# Antibody swaps against the repressor CsoR

The target was CsoR, the repressor of the copZA operon, from Alloactinosynnema sp. L-07.

Target sequence, possibly one domain of the protein: MHGDAPGKNSHLARLRRIEGRVRDLQRMIQGDRYPIDVVTGVAATTRALQAVALRLLDEHLAACLTQAAAAEDDIAEAKIREAGDAVARLIRS

Starting antibody Fv: VH: QVQLQQPGAELVKPGASVKLSCKASGYTFTDYFMNWVKQRPGQGLEWIGNVYPKDSFTNYNEKFKNKATLTVDTSSSTAYMQLSSLTSDDSAFYYCVREFWDVLDYWGQGTLVTVSA VL: EIVMTQAAPSVPVTPGESVSISCRSSKSLRDFDEVTLLNWFLQRPGQSPQLLIYRESSRASGVPDRFSGSGSETAFTLRTSRVEAEDVGVYYCMQDDDDPPTFGSGTKLELK

Backbone model:
């Protein structure tokens, strides 16, 4: 457990929180809660998942920029392009 | 109805350890983090850490990493915090707090730990 | 870690008066989905803290509508209109945007 464990634990904790929300949504459906309340909960859960994806992307982009700042010009350009490609992939998804 | 039951007080001697309990009811214990918070009398609040009861995954505030150990017993829906090597700085209220949808929404009544020779 | 600052340690009020309690973070609390994980708690004398406001502006269940929250990326305000005797206590802000979660030092609301 070296170097990246704190960041990994944070992402795992966020996903466990989302797991609990999904279980709660199941209980809401079993209990015949008003459907719009369930839909609202689904939307909130979707946003939480998207936030995890954005935090992961942010970490990747930060690493790319740090490596680019420490590297020669051609390597720096490749890292900046890698960051741009990651952003483009997110936009198309 | 959500309830978090904690004993009211613990009197302990310096250098000893104490294990504080928090019995949960009224919700699915294993699906949500249980948090622990320290409050010295008349002072602010400090987050100690949390535990996800389903798999005992724990996170600690670095300040408390060598002081507190968080565990659970899922069969009794009880969370535990052991405090080791007690000193007068450990005299405080200790709360267990449920985390529901990312919010510390329900607090136990707290256990007052008094460390006295 | 993010430092939460409540500049006023106490605020004296007269029943029926409106009051605002301020909290500032050392770092922006806006995440990528623009949900602000800034919460407010009230600790009445002899009691444990009670959630009042979550996610900056959402009122917890059972909390009177005279309480409201607002803010920006680093500056947050809890307001209560028509202060009542049951509103006496210490108000804490808390951020859960970055580890570890941290609390402000508290602002005590006192009746004159």
């Amino acid at each position: 457990m070296h170097g990246d464990a704190p960041g990994k634990n944070s992402h795992l904790a966020r996903l466990r929180r989302i797991e609990g929300r999904v279980r709660d949504l199941q209980r809401m459906i079993q209990g015949d809660r008003y459907p719009i309340d369930v839909v609202t909960g689904v939307a909130a859960t979707t946003r939480a998942l998207q936030a995890v994806a954005l935090r992961l992307l942010d970490e990747h982009l930060a690493a790319c920029l740090t490596q680019a700042a420490a590297a020669e010009d051609d390597i720096a350009e490749a890292k900046i392009r890698e960051a741009g490609d990651a952003v483009a992939r997110l936009i198309r998804s | 109805q959500v309830q978090l039951q904690q004993p009211g007080a613990e009197l302990v001697k310096p250098g000893a350890s104490v294990k504080l309990s928090c019995k949960a009811s009224g919700y699915t214990f294993t699906d949500y983090f249980m948090n622990w918070v320290k409050q010295r009398p008349g002072q602010g609040l400090e987050w100690i850490g949390n535990v996800y009861p389903k798999d005992s995954f724990t996170n600690y505030n670095e300040k408390f990493k060598n002081k507190a150990t968080l565990t659970v017993d899922t069969s009794s829906s009880t969370a535990y915090m052991q405090l080791s090597s007690l000193t007068s700085d450990d005299s405080a209220f200790y709360y267990c707090v449920r985390e529901f949808w990312d919010v510390l929404d329900y607090w136990g009544q707290g256990t007052l730990v008094t460390v006295s020779a | 870690e993010i430092v939460m600052t409540q500049a006023a340690p106490s605020v004296p009020v007269t029943p029926g008066e409106s009051v605002s309690i301020s909290c500032r973070s050392s770092k922006s609390l806006r995440d990528f989905d623009e949900v602000t994980l800034l919460n407010w708690f009230l600790q009445r004398p002899g009691q444990s803290p009670q959630l009042l406001i979550y996610r900056e502006s959402s009122r917890a269940s059972g909390v009177p509508d005279r309480f409201s929250g607002s803010g920006s990326e680093t500056a947050f305000t809890l307001r209560t209109s028509r202060v009542e005797a049951e509103d006496v206590g210490v108000y804490y802000c808390m951020q859960d945007d970055d580890d570890p979660p941290t609390f402000g030092s508290g602002t005590k609301l006192e009746l004159k």

All structures and binding effects described here were computed, and none was measured.

## The heavy-chain loops and CDR-L1

Trial 1 combined H:Asp31Trp, H:Lys54Asn and H:Glu99Tyr, and was predicted to bind more loosely than the starting design. (H: and L: mark the antibody's heavy and light chains, each numbered sequentially; target residues have no prefix.) The old side chains formed salt bridges with Arg27, Glu19 and Arg17, respectively. The tryptophan instead lay against Arg23, Asp24 and Arg27, the asparagine hardly reached Glu19, and the tyrosine packed against and hydrogen-bonded to Arg17. Neutral contacts apparently did not repay the lost charge pairs, although no single swap could be blamed.

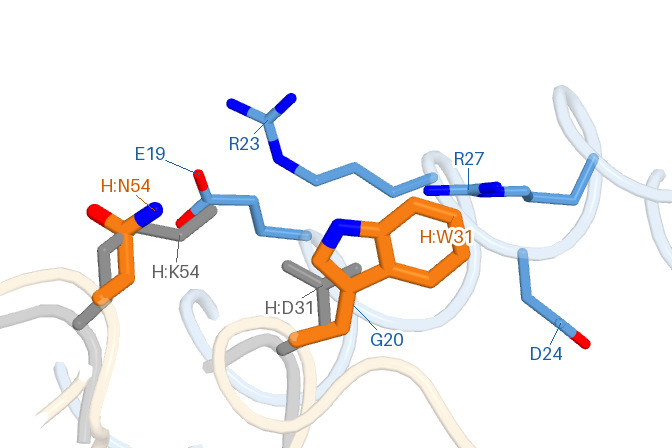
H:Asp31Trp and H:Lys54Asn near Glu19, Arg23, Asp24 and Arg27, with old side chains gray, new ones orange and target residues blue. Throughout, dashed lines are the polar contacts of just the one model drawn; the text goes by what most predictions agree on, which may be fewer bonds.

In trial 2, H:Asp55Asn with L:Phe32Gln was computed to be strongly unfavorable for binding. In the parent sequence, meaning the best design so far, H:Asp55 paired with Arg16 and L:Phe32 rested on Leu54 and Asp58. The variant could not be placed reliably, so its contacts were unknown. Losing either the charge or the aromatic surface could have mattered.

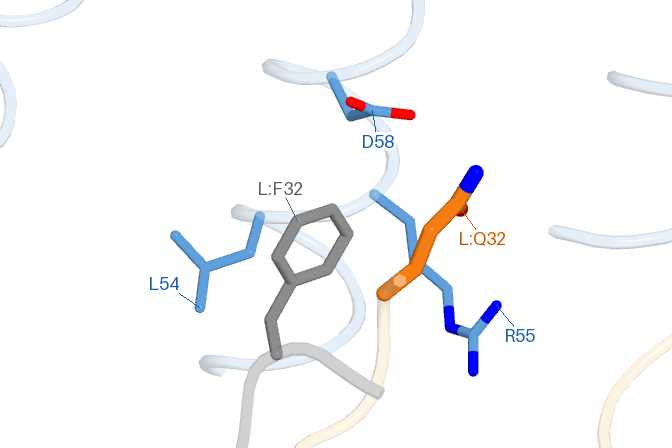
L:Phe32Gln laid onto the parent sequence's pose, beside Leu54, Arg55 and Asp58.

Trial 3 made H:Tyr52His and H:Asp102Thr, and the predicted effect was highly detrimental. The tyrosine had leaned on Arg16 and hydrogen-bonded to Glu19, while the aspartate had bridged to Arg21. No trustworthy pose emerged. Plausibly, histidine lacked the tyrosine's reach, or neutral threonine left Arg21 without a countercharge.

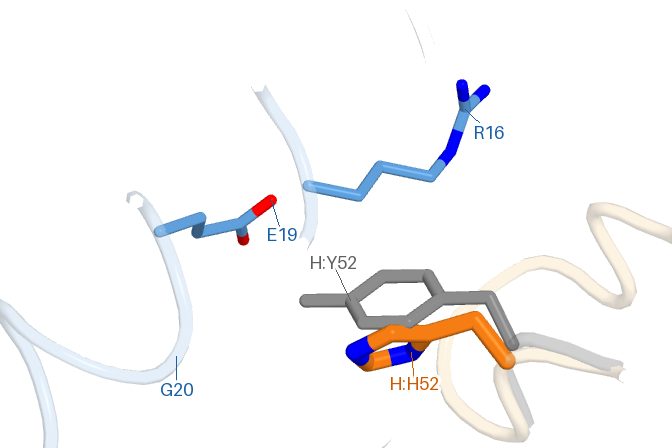
H:Tyr52His laid onto the parent sequence's pose, beside Arg16, Glu19 and Gly20.

Trial 4, with H:Phe33Trp, H:Asp55Tyr and L:Asp31His, was expected to bind far more loosely than the parent sequence. H:Phe33 had covered Ala13, Arg16 and Arg17, and the aspartates had paired with Arg16 and Arg55, respectively. The variant's placement was uncertain, so crowding by larger rings and loss of negative charge remained only possible causes.

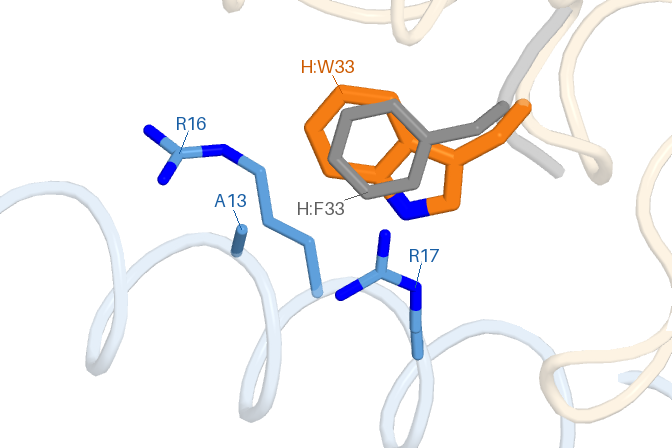
H:Phe33Trp laid onto the parent sequence's pose, beside Ala13, Arg16 and Arg17.

## Around Arg23 and Arg55

In trial 5, H:Lys54Arg with L:Asp97Leu was predicted to be strongly favorable. The lysine had bridged to Glu19 while sitting near the like charge of Arg23. Arginine gave up that bridge and packed against Arg23, as flat guanidinium groups can despite their repulsion. The leucine lost the aspartate's bridge to Arg55 and only grazed Asn9, Arg14 and Arg55.

Among shifts elsewhere, H:Trp47 met Lys8 and H:Tyr52 gained a hydrogen bond to the Arg16 backbone. These contacts did not readily explain so large a gain. Both swaps were carried forward into the new parent sequence.

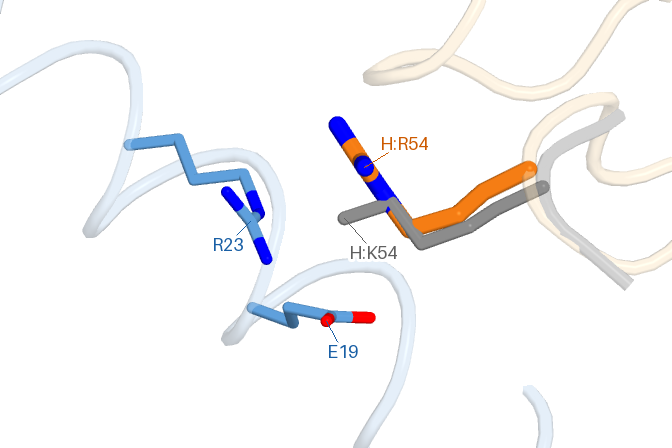
H:Lys54Arg beside Glu19 and Arg23.

For trial 6, H:Asp31Trp with L:Asp31Gln, the computed verdict was severely detrimental. The tryptophan touched Glu19 and Arg23 but forfeited the salt bridge to Arg27. L:Asp31 had by now been pairing with both Arg14 and Arg55, whereas glutamine merely brushed Arg55. The pose shifted too, suggesting that one or both acids had helped position the antibody.

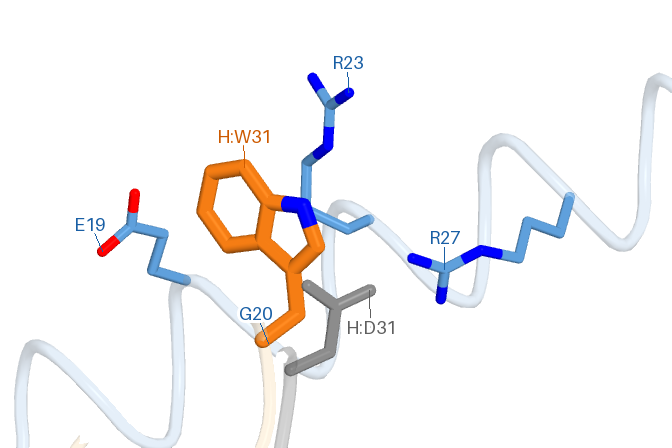
H:Asp31Trp beside Glu19, Gly20, Arg23 and Arg27.

Trial 7 introduced H:Phe57Glu and L:Phe32Leu, and modelled binding was much looser. H:Phe57 had lain across Leu12, Ala13 and Arg16, and L:Phe32 across Leu54, Arg55 and Asp58. No dependable structure was obtained. Broad rings may have covered these helical surfaces better than a charged or smaller side chain could.

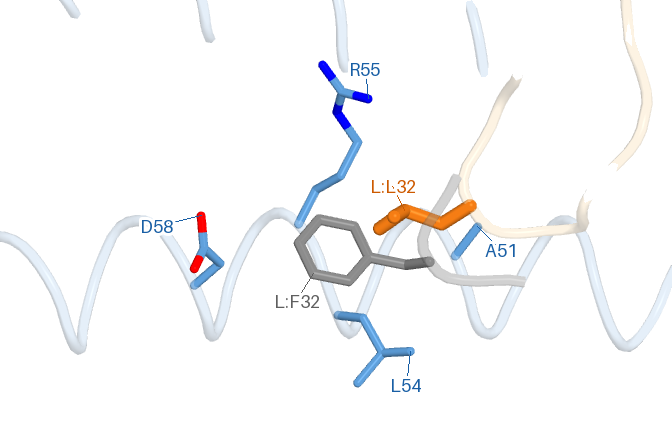
L:Phe32Leu beside Ala51, Leu54, Arg55 and Asp58.

In trial 8, H:Arg54Pro with L:Asp31Glu was predicted to be very unfavorable. Proline lost the packing against Arg23 and only skimmed Arg27, while glutamate kept the bridge to Arg55 but not to Arg14. The antibody adopted a different pose, perhaps because proline constrained its loop or the longer acid fitted poorly.

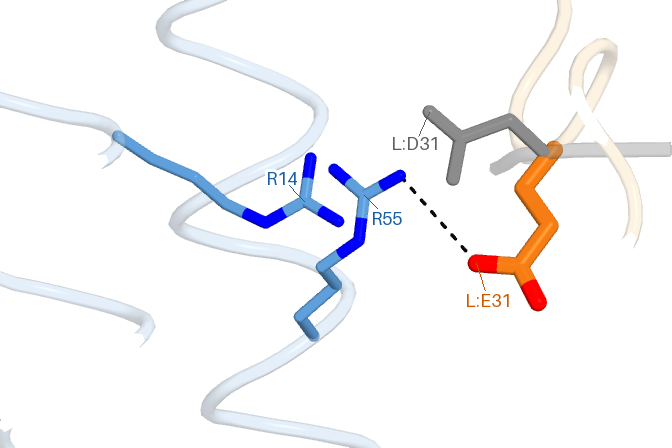
L:Asp31Glu beside Arg14 and Arg55.

## Around Asp24 and the light-chain loops

Trial 9 combined H:Tyr32Glu, L:Asp96Asn and L:Pro101Trp, and the computed verdict was beneficial. The tyrosine had hydrogen-bonded to Asp24 and Arg27; glutamate lost those bonds and put a like charge near Asp24. L:Asp96 had engaged Lys8 through a salt bridge and Asn9 through hydrogen bonds, while asparagine found no lasting partner. L:Pro101 had touched Lys8, and the tryptophan packed against Arg17 instead.

Elsewhere, H:Phe57 gained contact with Asn9 and H:Phe100 with Asp24, although H:Trp47 left Lys8. An indole ring suits an arginine neighbor, so the new packing may have outweighed the losses, but no swap was tested alone. All three entered the parent sequence.

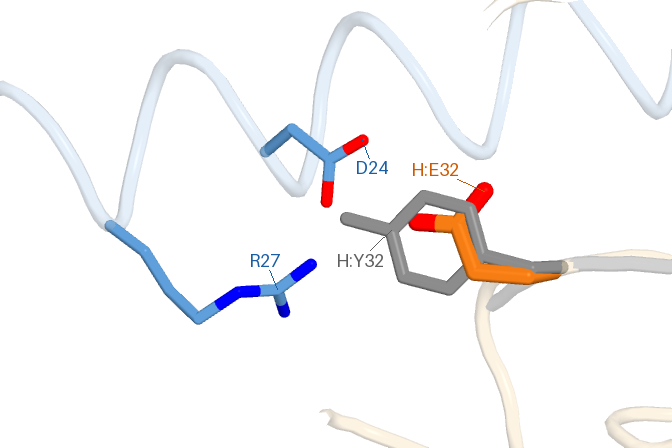
H:Tyr32Glu beside Asp24 and Arg27.

Trial 10, H:Phe100Tyr with L:Thr36Ile, was predicted to bind about as tightly as the parent sequence. Tyrosine kept the ring against Asp24 and added a hydrogen bond to it, while H:Trp101 traded packing on Asp24 for Met28. Neither L:Thr36 nor its replacement held a target contact. The swaps were not kept.

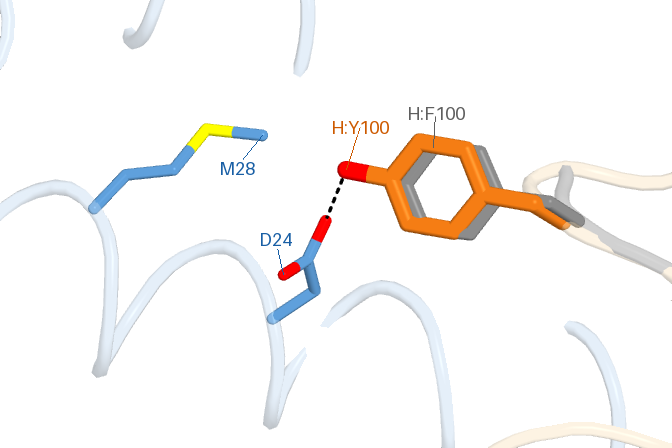
H:Phe100Tyr beside Asp24 and Met28.

In trial 11, H:Phe100Tyr with L:Glu56Leu was computed to be neutral for binding. The hydrogen bond to Asp24 reappeared, and the light-chain position had no stable target contact before or after. A new hydrogen bond often just replaces one to water, which might explain the lack of gain.

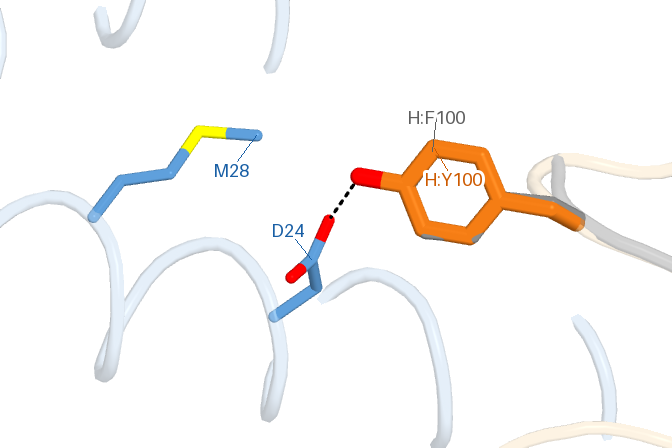
H:Phe100Tyr in trial 11, with Asp24 and Met28.

Trial 12 joined H:Phe100Tyr, L:Thr36Ile and L:Asp98Glu, and the predicted effect was inconsequential. The first two behaved as before. Glutamate lost the bridges that L:Asp98 had made to Arg14 and Arg55, which suggested that those pairs contributed little or that their loss was offset. The parent sequence stayed unchanged.

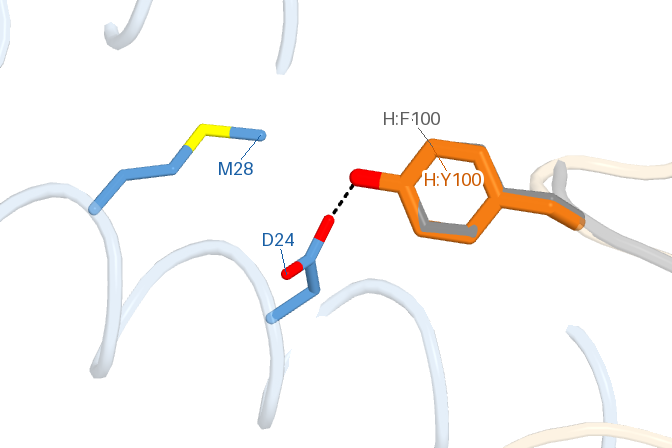
H:Phe100Tyr in trial 12, with Asp24 and Met28.

## CDR-H2 along the helix bearing Arg16

Trial 13 made H:Phe57Val and H:Phe100Leu, and was expected to bind far more loosely. H:Phe57 had spanned Asn9, Leu12, Ala13 and Arg16, but valine reached only Arg16. Leucine lost the contact with Asp24, and the hydrogen bond from H:Tyr52 to Glu19 also disappeared. As in trial 7, removing aromatic surface seemed costly.

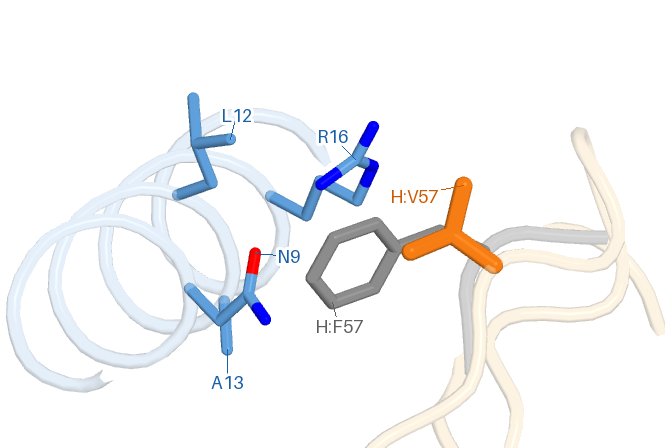
H:Phe57Val beside Asn9, Leu12, Ala13 and Arg16.

In trial 14, H:Tyr52Asp with H:Asn59Ala was modelled as strongly unfavorable. Aspartate bridged to Arg16, replacing the tyrosine's packing against Arg16 and Glu19 and its hydrogen bond to Glu19. Alanine lost the asparagine's hydrogen bond to Asn9. Even with H:Arg54 now paired to Glu19, new salt bridges apparently could not replace close packing and hydrogen bonding.

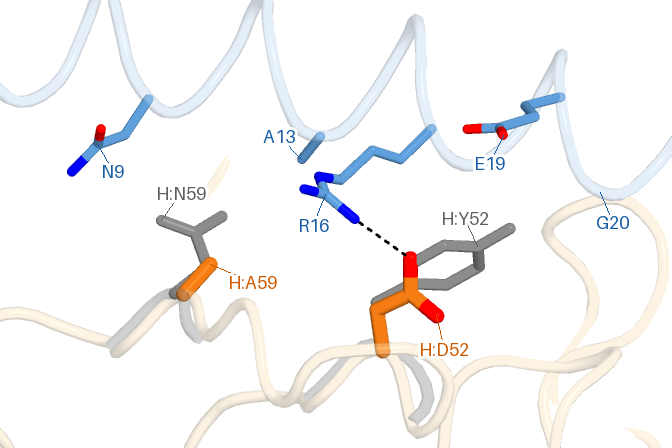
H:Tyr52Asp and H:Asn59Ala beside Asn9, Ala13, Arg16 and Glu19.

## CDR-H3 and the light-chain contacts

For trial 15, combining H:Trp101Arg, L:Leu97Ile and L:Asp99Asn, the predicted verdict was detrimental. H:Trp101 had nestled among Arg21, Asp24, Leu25 and Gly41. Arginine stayed against Arg21 and bridged to Asp24, but left Leu25 and Gly41. Isoleucine preserved the backbone hydrogen bonds with Arg14 and Arg55, while asparagine lost a bond to Ser10. Reduced nonpolar packing was a plausible cause, though it was not isolated.

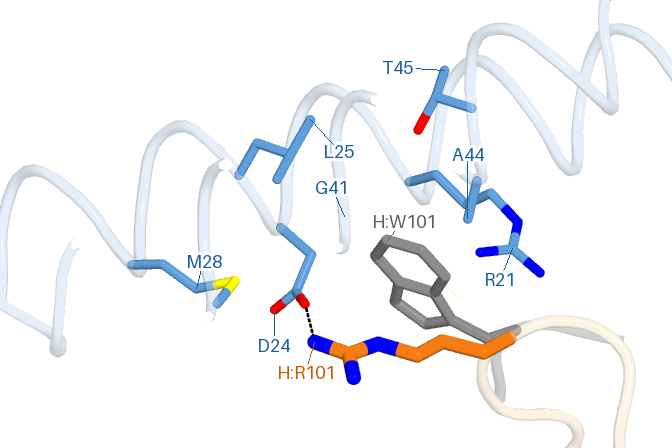
H:Trp101Arg beside Arg21, Asp24, Leu25 and Gly41.

Trial 16, L:Asp31Trp with L:Asp33Met, was computed to bind more loosely than the parent sequence. Tryptophan exchanged the Arg55 salt bridge for packing against Arg14 and Ala51, and methionine lost the aspartate's contacts with Arg47 and Ala51. Removing two acids near several arginines probably weakened the charge match.

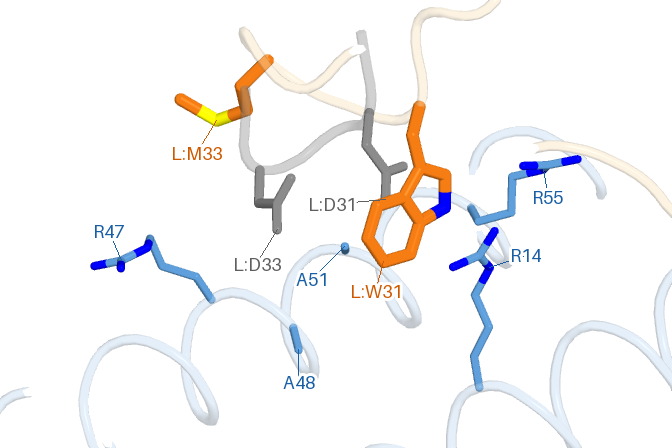
L:Asp31Trp and L:Asp33Met beside Arg14, Arg47, Ala51 and Arg55.

## The whole interface

The best design came from trial 9 and carried H:Tyr32Glu, H:Lys54Arg, L:Asp96Asn, L:Asp97Leu and L:Pro101Trp. It was predicted to bind far better than the start, with moderate confidence in its modelled interface.

Final sequence: VH: QVQLQQPGAELVKPGASVKLSCKASGYTFTDEFMNWVKQRPGQGLEWIGNVYPRDSFTNYNEKFKNKATLTVDTSSSTAYMQLSSLTSDDSAFYYCVREFWDVLDYWGQGTLVTVSA VL: EIVMTQAAPSVPVTPGESVSISCRSSKSLRDFDEVTLLNWFLQRPGQSPQLLIYRESSRASGVPDRFSGSGSETAFTLRTSRVEAEDVGVYYCMQNLDDPWTFGSGTKLELK

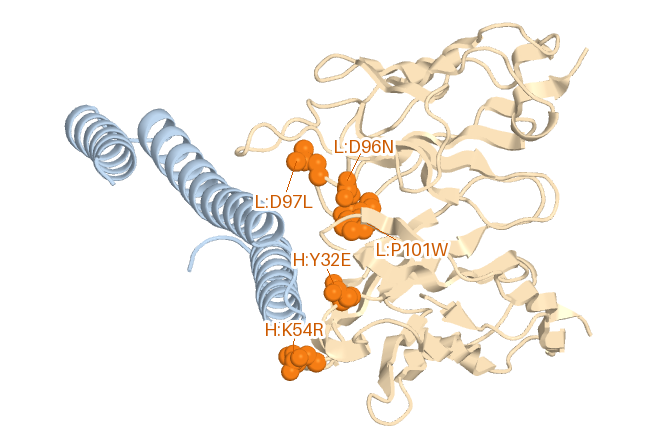
The final complex, with the target pale blue, the antibody pale orange and side chains that differ from the start as orange spheres.

The predictions favored aromatic side chains spread over the target's helices: H:Phe33, H:Tyr52 and H:Phe57 around Arg16, H:Trp101 by Leu25, L:Phe32 on Leu54, and possibly L:Trp101 against Arg17. H:Phe100 tolerated a change to tyrosine. They also favored keeping acids opposite arginines, with H:Asp31 at Arg27, H:Asp55 at Arg16, H:Glu99 at Arg17, H:Asp102 at Arg21 and L:Asp31 at Arg55. The acids L:Asp96, L:Asp97 and L:Asp98 appeared more replaceable.

Because swaps always came in groups, each positional preference remained an inference. Overall, the predictions argued against trading the well-placed acids for neutral or bulky residues, and against shrinking the central rings or replacing them with charges, even where a new salt bridge resulted.